# Mutating an antibody Fv against a Nematocida Sm domain-containing protein

The target, an Sm domain-containing protein from Nematocida: MYPLDFIRGLLGTKICIRLRDSTEYTGTLRMFDEHINLVVSDIVDFPKEVLFLRSENVLTISEG

The starting Fv, numbered sequentially along each chain: VH: QVQLVQSGAEVKKPGASVKVSCKASGYISTMSIAHWVRQAPGQGLEWVGWIDFAADDTFYAQKFRGRVTMTRDTSISTAYMELSRLRSDDTAVYYCARDFFSDDGEWKNYWGRGTLVTVSS VL: QAVLTQPPSVSGAPGQRVTISCTGSSSNIRANAEFHWYQQLPGTAPKLLIYGDNNRPSGVPDRFSGSKSGTSASLAITGLQAEDEADYYCQSTLSGTGGYVFGGGTQLTVL

This is the structural model for those sequences.
């Protein structure tokens, strides 16, 4: 689980997200909660999609 | 249609504090960010900070750290900004803005009408 | 020195195209940060025109468009109309600890 300080610094920036099922997305971090559930939009290759990601399914988060 | 209703104008003396409120008149997702932005008379926009409603987490512009506190009450969908040790150059209109994504994936961005805070010696 | 530099004013005739620049530097603006654009009509609160470099919220006409190049951005307005006369602000994210910053604003005059 990533600390809130790290996630706070990524708000409004492009990030790379790897899910537990090996799916990877690159998109913009829009919102988060105290459990690191995420809202991500502007997905590379899927620009109209908005993802609501539960923290239990997120493996890694990095700067894109 | 959501409206952000801000508290009324304030006149303060230097050294005092002010607390401005910003209440949403309709439903806004708890996964939402509230921004505070000020505008001095005849000047441009200046970002003060944000609060993440869901995380109860804040981030302040460096200029305001140590003088600003942002809080929220999710049960009444209200954001607050308190600015302390006021000085004359804090005179400005203070806007709140709320961002969130609707269930069908649309970005919603709402602004309050602003709250004039006047700091006079 | 402004972190995001915009021209103080631009002008154009009705029906014409204008662009408003927003210039940052790699020392001040986060490389992966996006740009937003706001319109402020006289006497009113700002309104979001463009988010995430080039996305228009519902209700914003397609004659408004945004683009990004490195740590700089541009807003284009085609088919200029009298009601476009307003102040325009870009916004992005500071490098280092983060946080947001607005450009100094551009006053658009429709001739």
């Amino acid at each position: 689980m990533y600390p809130l300080d790290f996630i706070r610094g990524l708000l409004g920036t492009k990030i790379c997200i790897r899910l537990r099922d090996s799916t990877e997305y690159t998109g913009t971090l829009r919102m988060f909660d105290e459990h690191i559930n995420l809202v991500v939009s502007d997905i590379v290759d899927f620009p109209k999609e908005v993802l609501f990601l539960r923290s239990e399914n997120v493996l890694t988060i990095s700067e894109g | 249609q959501v409206q952000l209703v801000q508290s009324g104008a304030e006149v303060k003396k230097p050294g005092a504090s002010v607390k401005v409120s910003c209440k949403a008149s309709g439903y806004i997702s708890t996964m939402s960010i509230a921004h505070w932005v000020r505008q001095a008379p005849g000047q441009g926009l200046e970002w003060v900070g944000w609060i993440d409603f869901a995380a109860d987490d804040t981030f302040y512009a460096q200029k305001f750290r140590g003088r600003v506190t942002m809080t929220r009450d999710t049960s009444i969908s209200t954001a607050y900004m308190e600015l302390s040790r006021l000085r004359s150059d804090d005179t400005a209109v203070y806007y709140c803005a709320r961002d969130f994504f609707s269930d069908d994936g649309e970005w919603k961005n709402y602004w309050g009408r602003g709250t004039l805070v006047t700091v006079s010696s | 020195q402004a972190v995001l530099t915009q021209p103080p004013s631009v002008s154009g005739a009705p029906g014409q195209r204008v662009t408003i620049s927003c210039t940052g530097s790699s020392s001040n603006i986060r490389a992966n940060a996006e740009f937003h654009w706001y319109q402020q009509l006289p006497g009113t609160a700002p309104k979001l025109l463009i988010y995430g470099d080039n996305n228009r919220p519902s209700g914003v006409p397609d004659r408004f468009s945004g683009s990004k190049s490195g740590t700089s951005a541009s807003l284009a307005i085609t088919g200029l109309q009298a009601e476009d006369e307003a102040d325009y602000y870009c916004q992005s994210t500071l490098s280092g600890t983060g946080g947001y910053v607005f450009g100094g604003g551009t006053q658009l005059t429709v001739l």

All structures and binding effects here are computed predictions, not experimental measurements.

## Round 1

Heavy-chain Asp52Leu changes a contact with target Phe32. Light-chain Glu34Asp shortens an acid that pairs with target Arg30 near target Asp42.

The modelled interface improves, making this the parent sequence. Leu52 still meets Phe32, while Asp34 keeps the salt bridge and adds a backbone hydrogen bond to target Gly12. Leucine probably suits an aromatic neighbour better than a carboxylate does, though either mutation could be responsible.

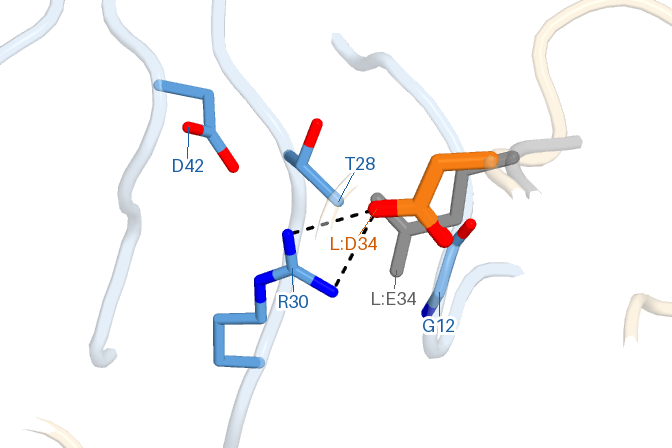
Light-chain Glu34Asp, old side chain gray and new orange, with target Gly12, Thr28, Arg30 and Asp42 in blue. Only one of the repeated predictions is pictured each time, with dashes for its possible hydrogen bonds; a bond that most other predictions lack is treated as absent in the text.

## Round 2

Heavy-chain Leu52Trp enlarges the residue against target Phe32, and light-chain Gly52Asp replaces a glycine grazing target Arg30 and Asp42.

The variant is far inferior by the score and is dropped. No reliable pose emerges, so crowding by tryptophan and repulsion from Asp42 are only guesses.

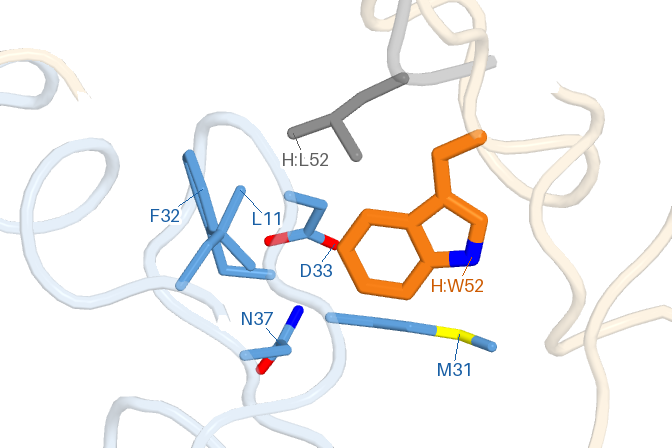
Heavy-chain Leu52Trp with target Met31, Phe32 and Asp33.

## Round 3

Heavy-chain Ile28Thr alters a residue without lasting target contact, and heavy-chain Gly105Ser one that skims target Val50.

The modelled interaction gets weaker, so the parent sequence stays. Ser105 brushes target Lys48 and Val50, and Thr28 remains uninvolved. Among scattered shifts, heavy-chain Phe101 loses target Ser41, but the contacts offer no clear cause.

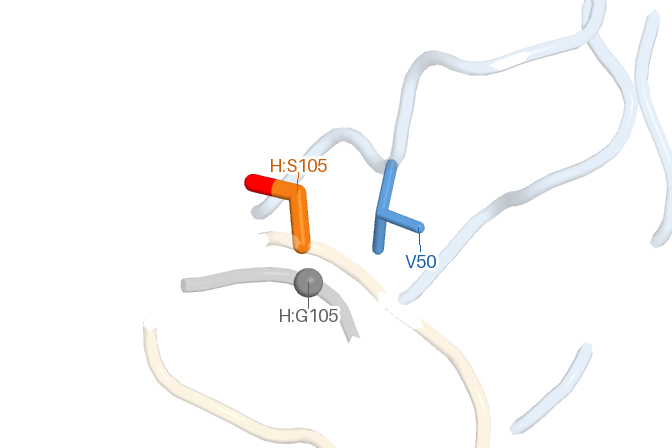
Heavy-chain Gly105Ser with target Val50.

## Round 4

Light-chain Asn32Thr changes a residue that lies against target Lys14 and bonds to its backbone. Light-chain Tyr100Phe removes a hydroxyl from a ring just reaching target Leu11.

The pair is superior by the score, and both are kept. Thr32 retains Lys14 and hydrogen-bonds to target Glu63, which also gains a salt bridge from light-chain Arg30. Phe100 settles against Leu11, whose backbone now bonds to light-chain Thr93. Both nonpolar packing and the polar links may contribute.

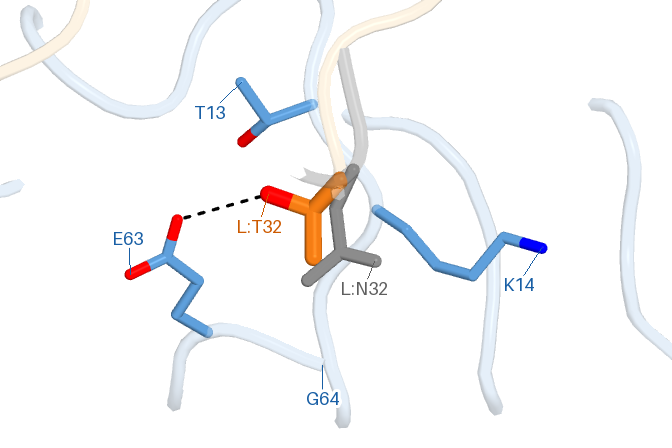
Light-chain Asn32Thr with target Lys14 and Glu63.

## Round 5

Heavy-chain Gly105Thr, beside target Val50, comes with light-chain Asp34Tyr, which replaces the partner of target Arg30 and Gly12.

The modelled interface deteriorates sharply, and neither is kept. Tyr34 spreads over target Gly12 to Lys14 and bonds to target Thr28, but loses the salt bridge and backbone bond. Thr105 makes only glancing contact. The added packing probably cannot replace those polar links.

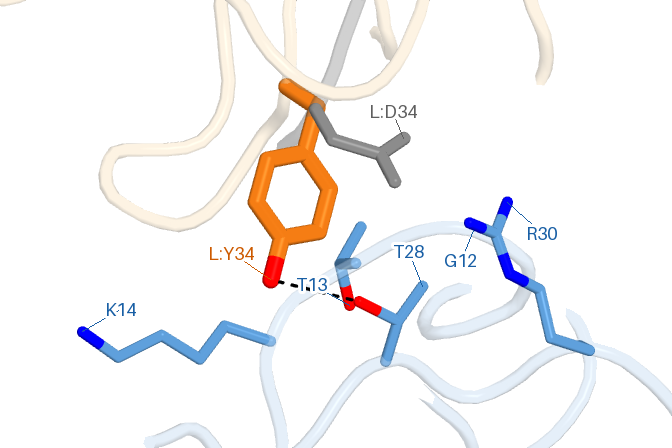
Light-chain Asp34Tyr with target Gly12, Lys14, Thr28 and Arg30.

## Round 6

The heavy chain takes Ile33Leu, Asp57Glu and Phe101Tyr. Ile33 touches target Met31, Asp57 pairs with target Arg8, and Phe101 covers target Arg30, Val39, Ser41 and Val50.

By the score, the trio is inferior and is discarded. Leu33 loosens from Met31, Glu57 keeps the salt bridge and reaches target Leu4, and Tyr101 hydrogen-bonds to Ser41. Burying a hydroxyl may cost more than that bond repays, but no mutation is isolated.

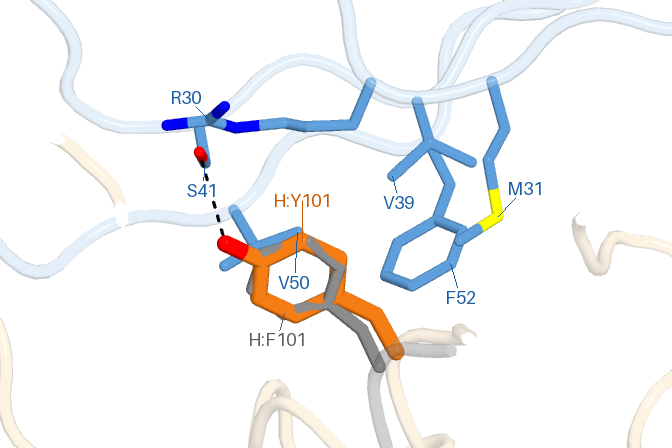
Heavy-chain Phe101Tyr with target Arg30, Val39, Ser41 and Val50.

## Round 7

Heavy-chain Met31Arg replaces a side chain nestled among target Met31, Phe32, Asp33, Asn37 and Val39. Light-chain Ala33Asp alters a marginal contact with target Gly12 and Thr13.

A weaker modelled interaction leaves the parent sequence in place. Arg31 contacts only target Phe52, while light-chain Asp33 stays peripheral. A charged group probably fits this partly hydrophobic patch poorly.

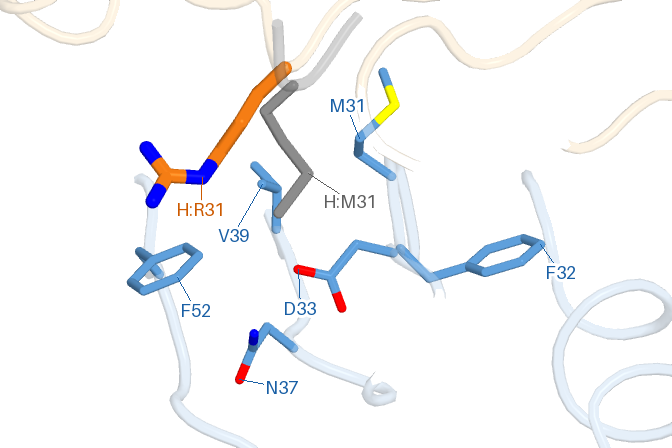
Heavy-chain Met31Arg with target Met31, Phe32, Val39 and Phe52.

## Round 8

Heavy-chain Lys108Arg, which lacks a stable contact, joins two light-chain reversions: Thr32Asn at target Lys14 and Glu63, and Asp34Glu at target Gly12 and Arg30.

The modelled interface deteriorates, and all three are dropped. Asn32 trades Glu63 for the backbone of target Gly64, while Glu34 keeps both partners. Light-chain Thr93 loses its bond to target Leu11, perhaps reflecting subtly poorer seating of the light chain.

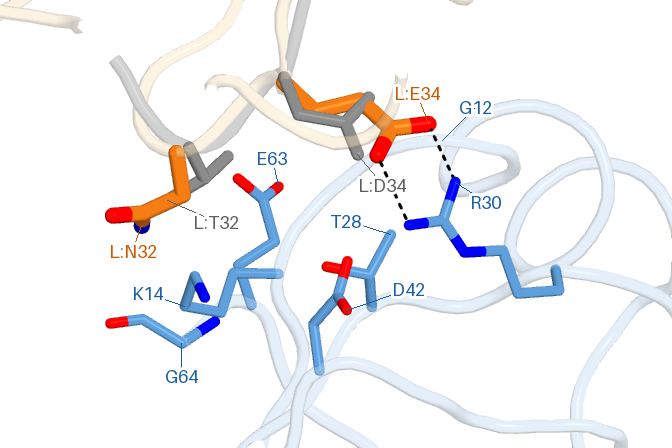
Light-chain Asp34Glu and Thr32Asn with target Gly12, Lys14, Arg30 and Glu63.

## Round 9

Heavy-chain Glu106Asn neutralizes a CDR-H3 residue with no persistent target contact.

The result is about level by the score, and the parent sequence stands. No contacts change, suggesting this charge matters little.

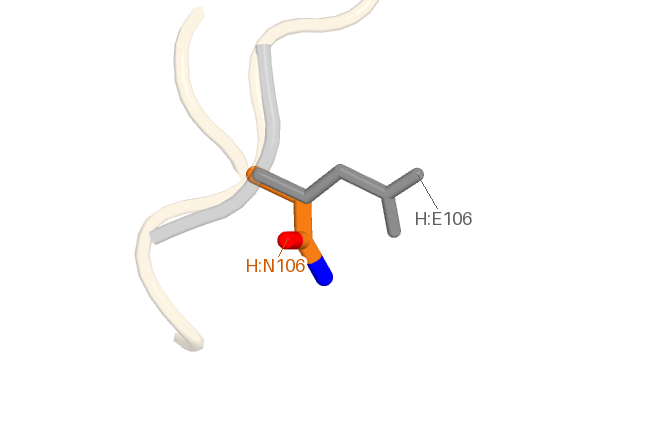
Heavy-chain Glu106Asn, with no target residue near enough to draw.

## Round 10

Heavy-chain Ser32Arg, at the edge of target Met31, accompanies heavy-chain Asp57Glu at target Arg8 and light-chain Thr32Ile at target Lys14 and Glu63.

This combination is far inferior by the score and is rejected. The complex cannot be placed with confidence, so contacts cannot explain why. Arginine's added bulk and charge are one possibility.

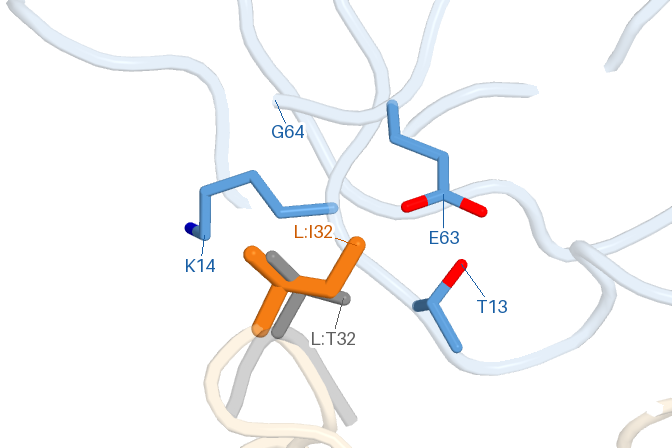
Light-chain Thr32Ile with target Lys14 and Glu63.

## Round 11

Heavy-chain Ile33Val trims the residue against target Met31, and heavy-chain Asp57Arg reverses the charge facing target Arg8.

The modelled interaction gets weaker, and neither carries forward. Val33 keeps its contact, but Arg57 rests on target Leu4 without the salt bridge. Losing that attraction to the target's helix is the likelier cause.

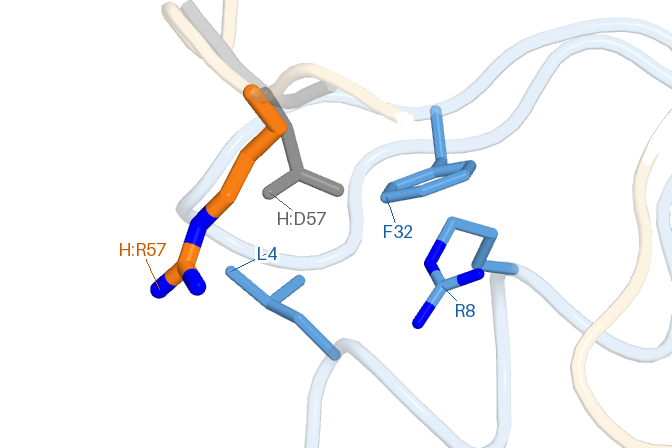
Heavy-chain Asp57Arg with target Leu4, Arg8 and Phe32.

## Round 12

Heavy-chain Phe101Tyr and light-chain Asp34Ser change two neighbours of target Arg30. Light-chain Thr93Gln lengthens a residue touching target Leu11 and Thr13.

The modelled interface deteriorates greatly, so the parent sequence remains. Tyr101 leaves Arg30 and target Ser41 for target Phe52, Ser34 swaps the salt bridge for a bond to target Thr28, and Gln93 adds one to the backbone of target Gly9. Removing two partners from Arg30 plausibly outweighs these gains.

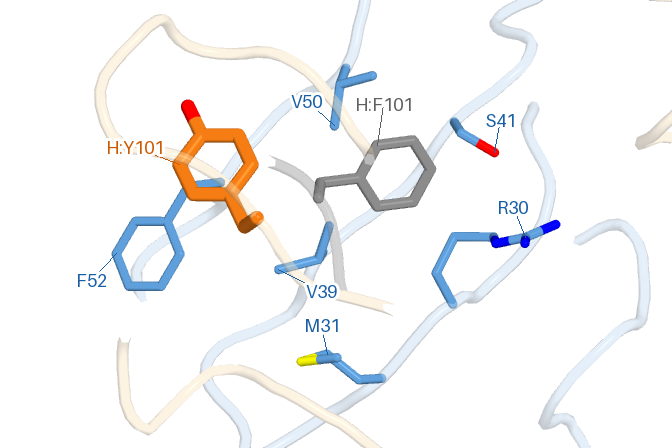
Heavy-chain Phe101Tyr with target Arg30, Val39, Val50 and Phe52.

## Round 13

Heavy-chain Ala55Pro changes a CDR-H2 residue resting on target Phe32 and Asp33.

The modelled interaction becomes much weaker, and alanine stays. Pro55 touches target Asp33 and Glu34 but loses Phe32. Proline restricts the backbone and lacks an amide hydrogen, so it may distort this loop.

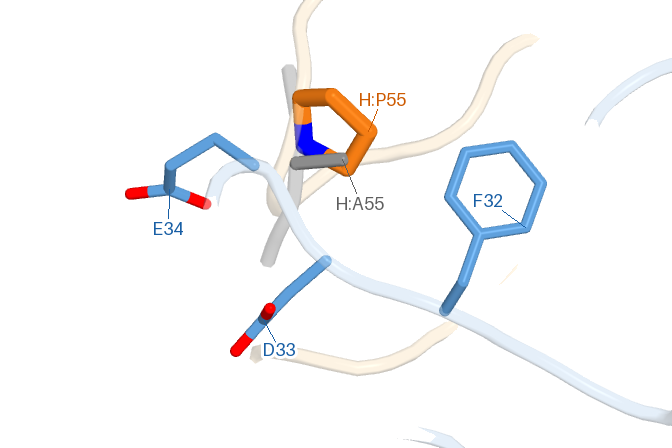
Heavy-chain Ala55Pro with target Phe32, Asp33 and Glu34.

## Round 14

Light-chain Thr32Gly removes the side chain meeting target Lys14 and Glu63, while light-chain Phe35Met changes a residue without steady contact.

By the score, little changes, and the parent sequence is retained. Gly32 loses Glu63 but preserves the backbone bond to Lys14, and light-chain Arg30 regains a bond to target Gly9. Backbone pairing may matter more here than threonine's hydroxyl, unless the other changes compensate.

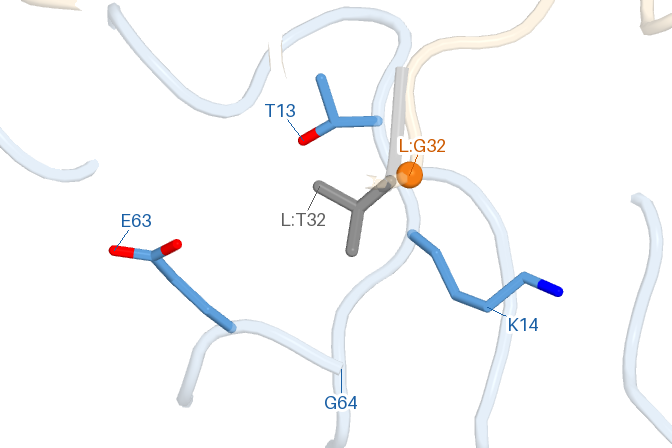
Light-chain Thr32Gly with target Lys14 and Glu63.

## Round 15

Light-chain Asp34Thr, on its own, replaces the acid paired with target Arg30.

The variant is far inferior by the score and is set aside. Thr34 still bonds to target Gly12, touches target Thr28 and even hydrogen-bonds to Arg30. A neutral bond apparently cannot replace the salt bridge, which also fits the tyrosine and serine results.

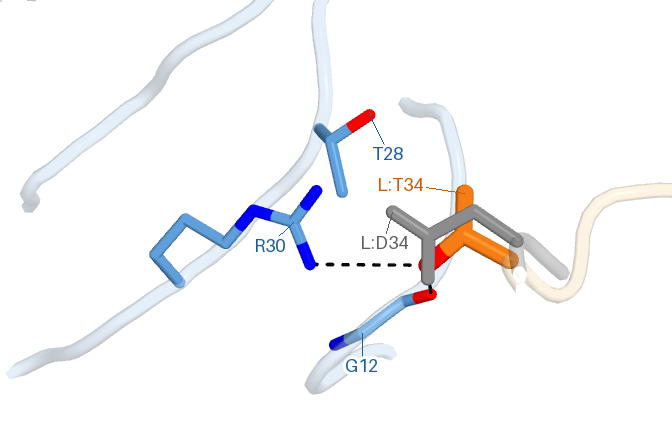
Light-chain Asp34Thr with target Gly12, Thr28 and Arg30.

## Round 16

Heavy-chain Gly105Ser returns alone, at the glycine skimming target Val50.

The modelled interaction gets stronger, and serine joins the parent sequence. It now sits against Val50, probably filling a small gap, although heavy-chain Ile33 loses target Met31. This suggests that round 3 suffered from Ile28Thr or from the combination.

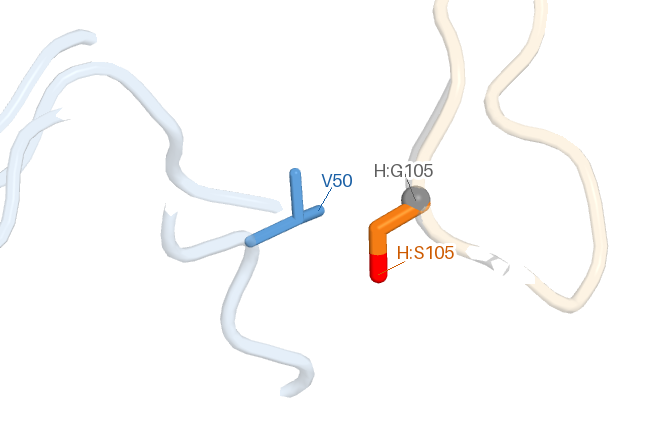
Heavy-chain Gly105Ser with target Val50.

## Round 17

Heavy-chain Ala34Thr and light-chain Phe35Met alter residues without stable target contacts. Light-chain Ala33Ser changes one grazing target Gly12 and Thr13.

The modelled interface improves, and all three are kept. None makes a substantial contact, but light-chain Asp34 and Thr93 engage Gly12 more closely, while some packing on target Thr13 and Leu11 disappears. The benefit may be indirect, through loop positioning.

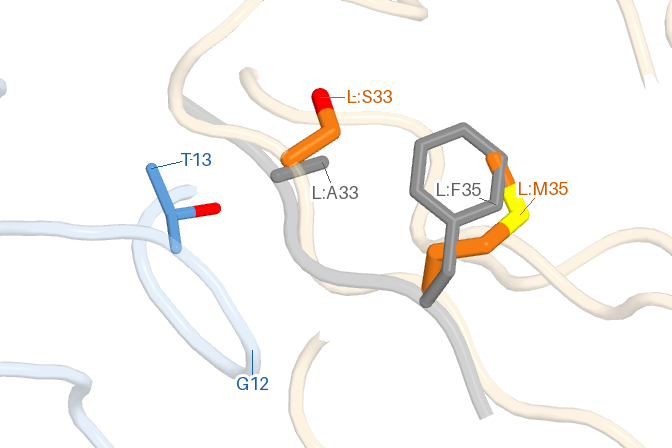
Light-chain Ala33Ser and Phe35Met with target Gly12 and Thr13.

## What this target wants from a binder

The best design overall: VH: QVQLVQSGAEVKKPGASVKVSCKASGYISTMSITHWVRQAPGQGLEWVGWILFAADDTFYAQKFRGRVTMTRDTSISTAYMELSRLRSDDTAVYYCARDFFSDDSEWKNYWGRGTLVTVSS VL: QAVLTQPPSVSGAPGQRVTISCTGSSSNIRATSDMHWYQQLPGTAPKLLIYGDNNRPSGVPDRFSGSKSGTSASLAITGLQAEDEADYYCQSTLSGTGGFVFGGGTQLTVL

It carries heavy-chain Ala34Thr, Asp52Leu and Gly105Ser, plus light-chain Asn32Thr, Ala33Ser, Glu34Asp, Phe35Met and Tyr100Phe. It is far superior to the start by the score, with a confidently predicted interface.

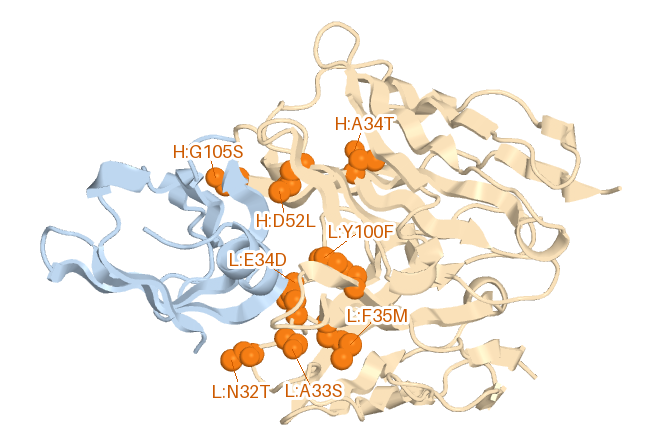
The final complex, target pale blue and binder pale orange, with side chains that differ from the start as orange spheres.

The predictions favor acids opposite two target arginines: aspartate at light-chain 34 for Arg30 and, on less direct evidence, at heavy-chain 57 for Arg8. They favor nonpolar heavy-chain Met31, Leu52 and Phe101 over the target's Met31, Phe32, Val39 and Val50 surface, with small residues alongside at heavy-chain Ala55 and Ser105. Light-chain positions 32 and 34 supply backbone bonds to target Lys14 and Gly12.

The clearest things to avoid are a neutral residue at light-chain 34 and proline at heavy-chain 55. Arginine at heavy-chain 31 or 57 and tryptophan at heavy-chain 52 also look unfavorable, though each appears only alongside another mutation.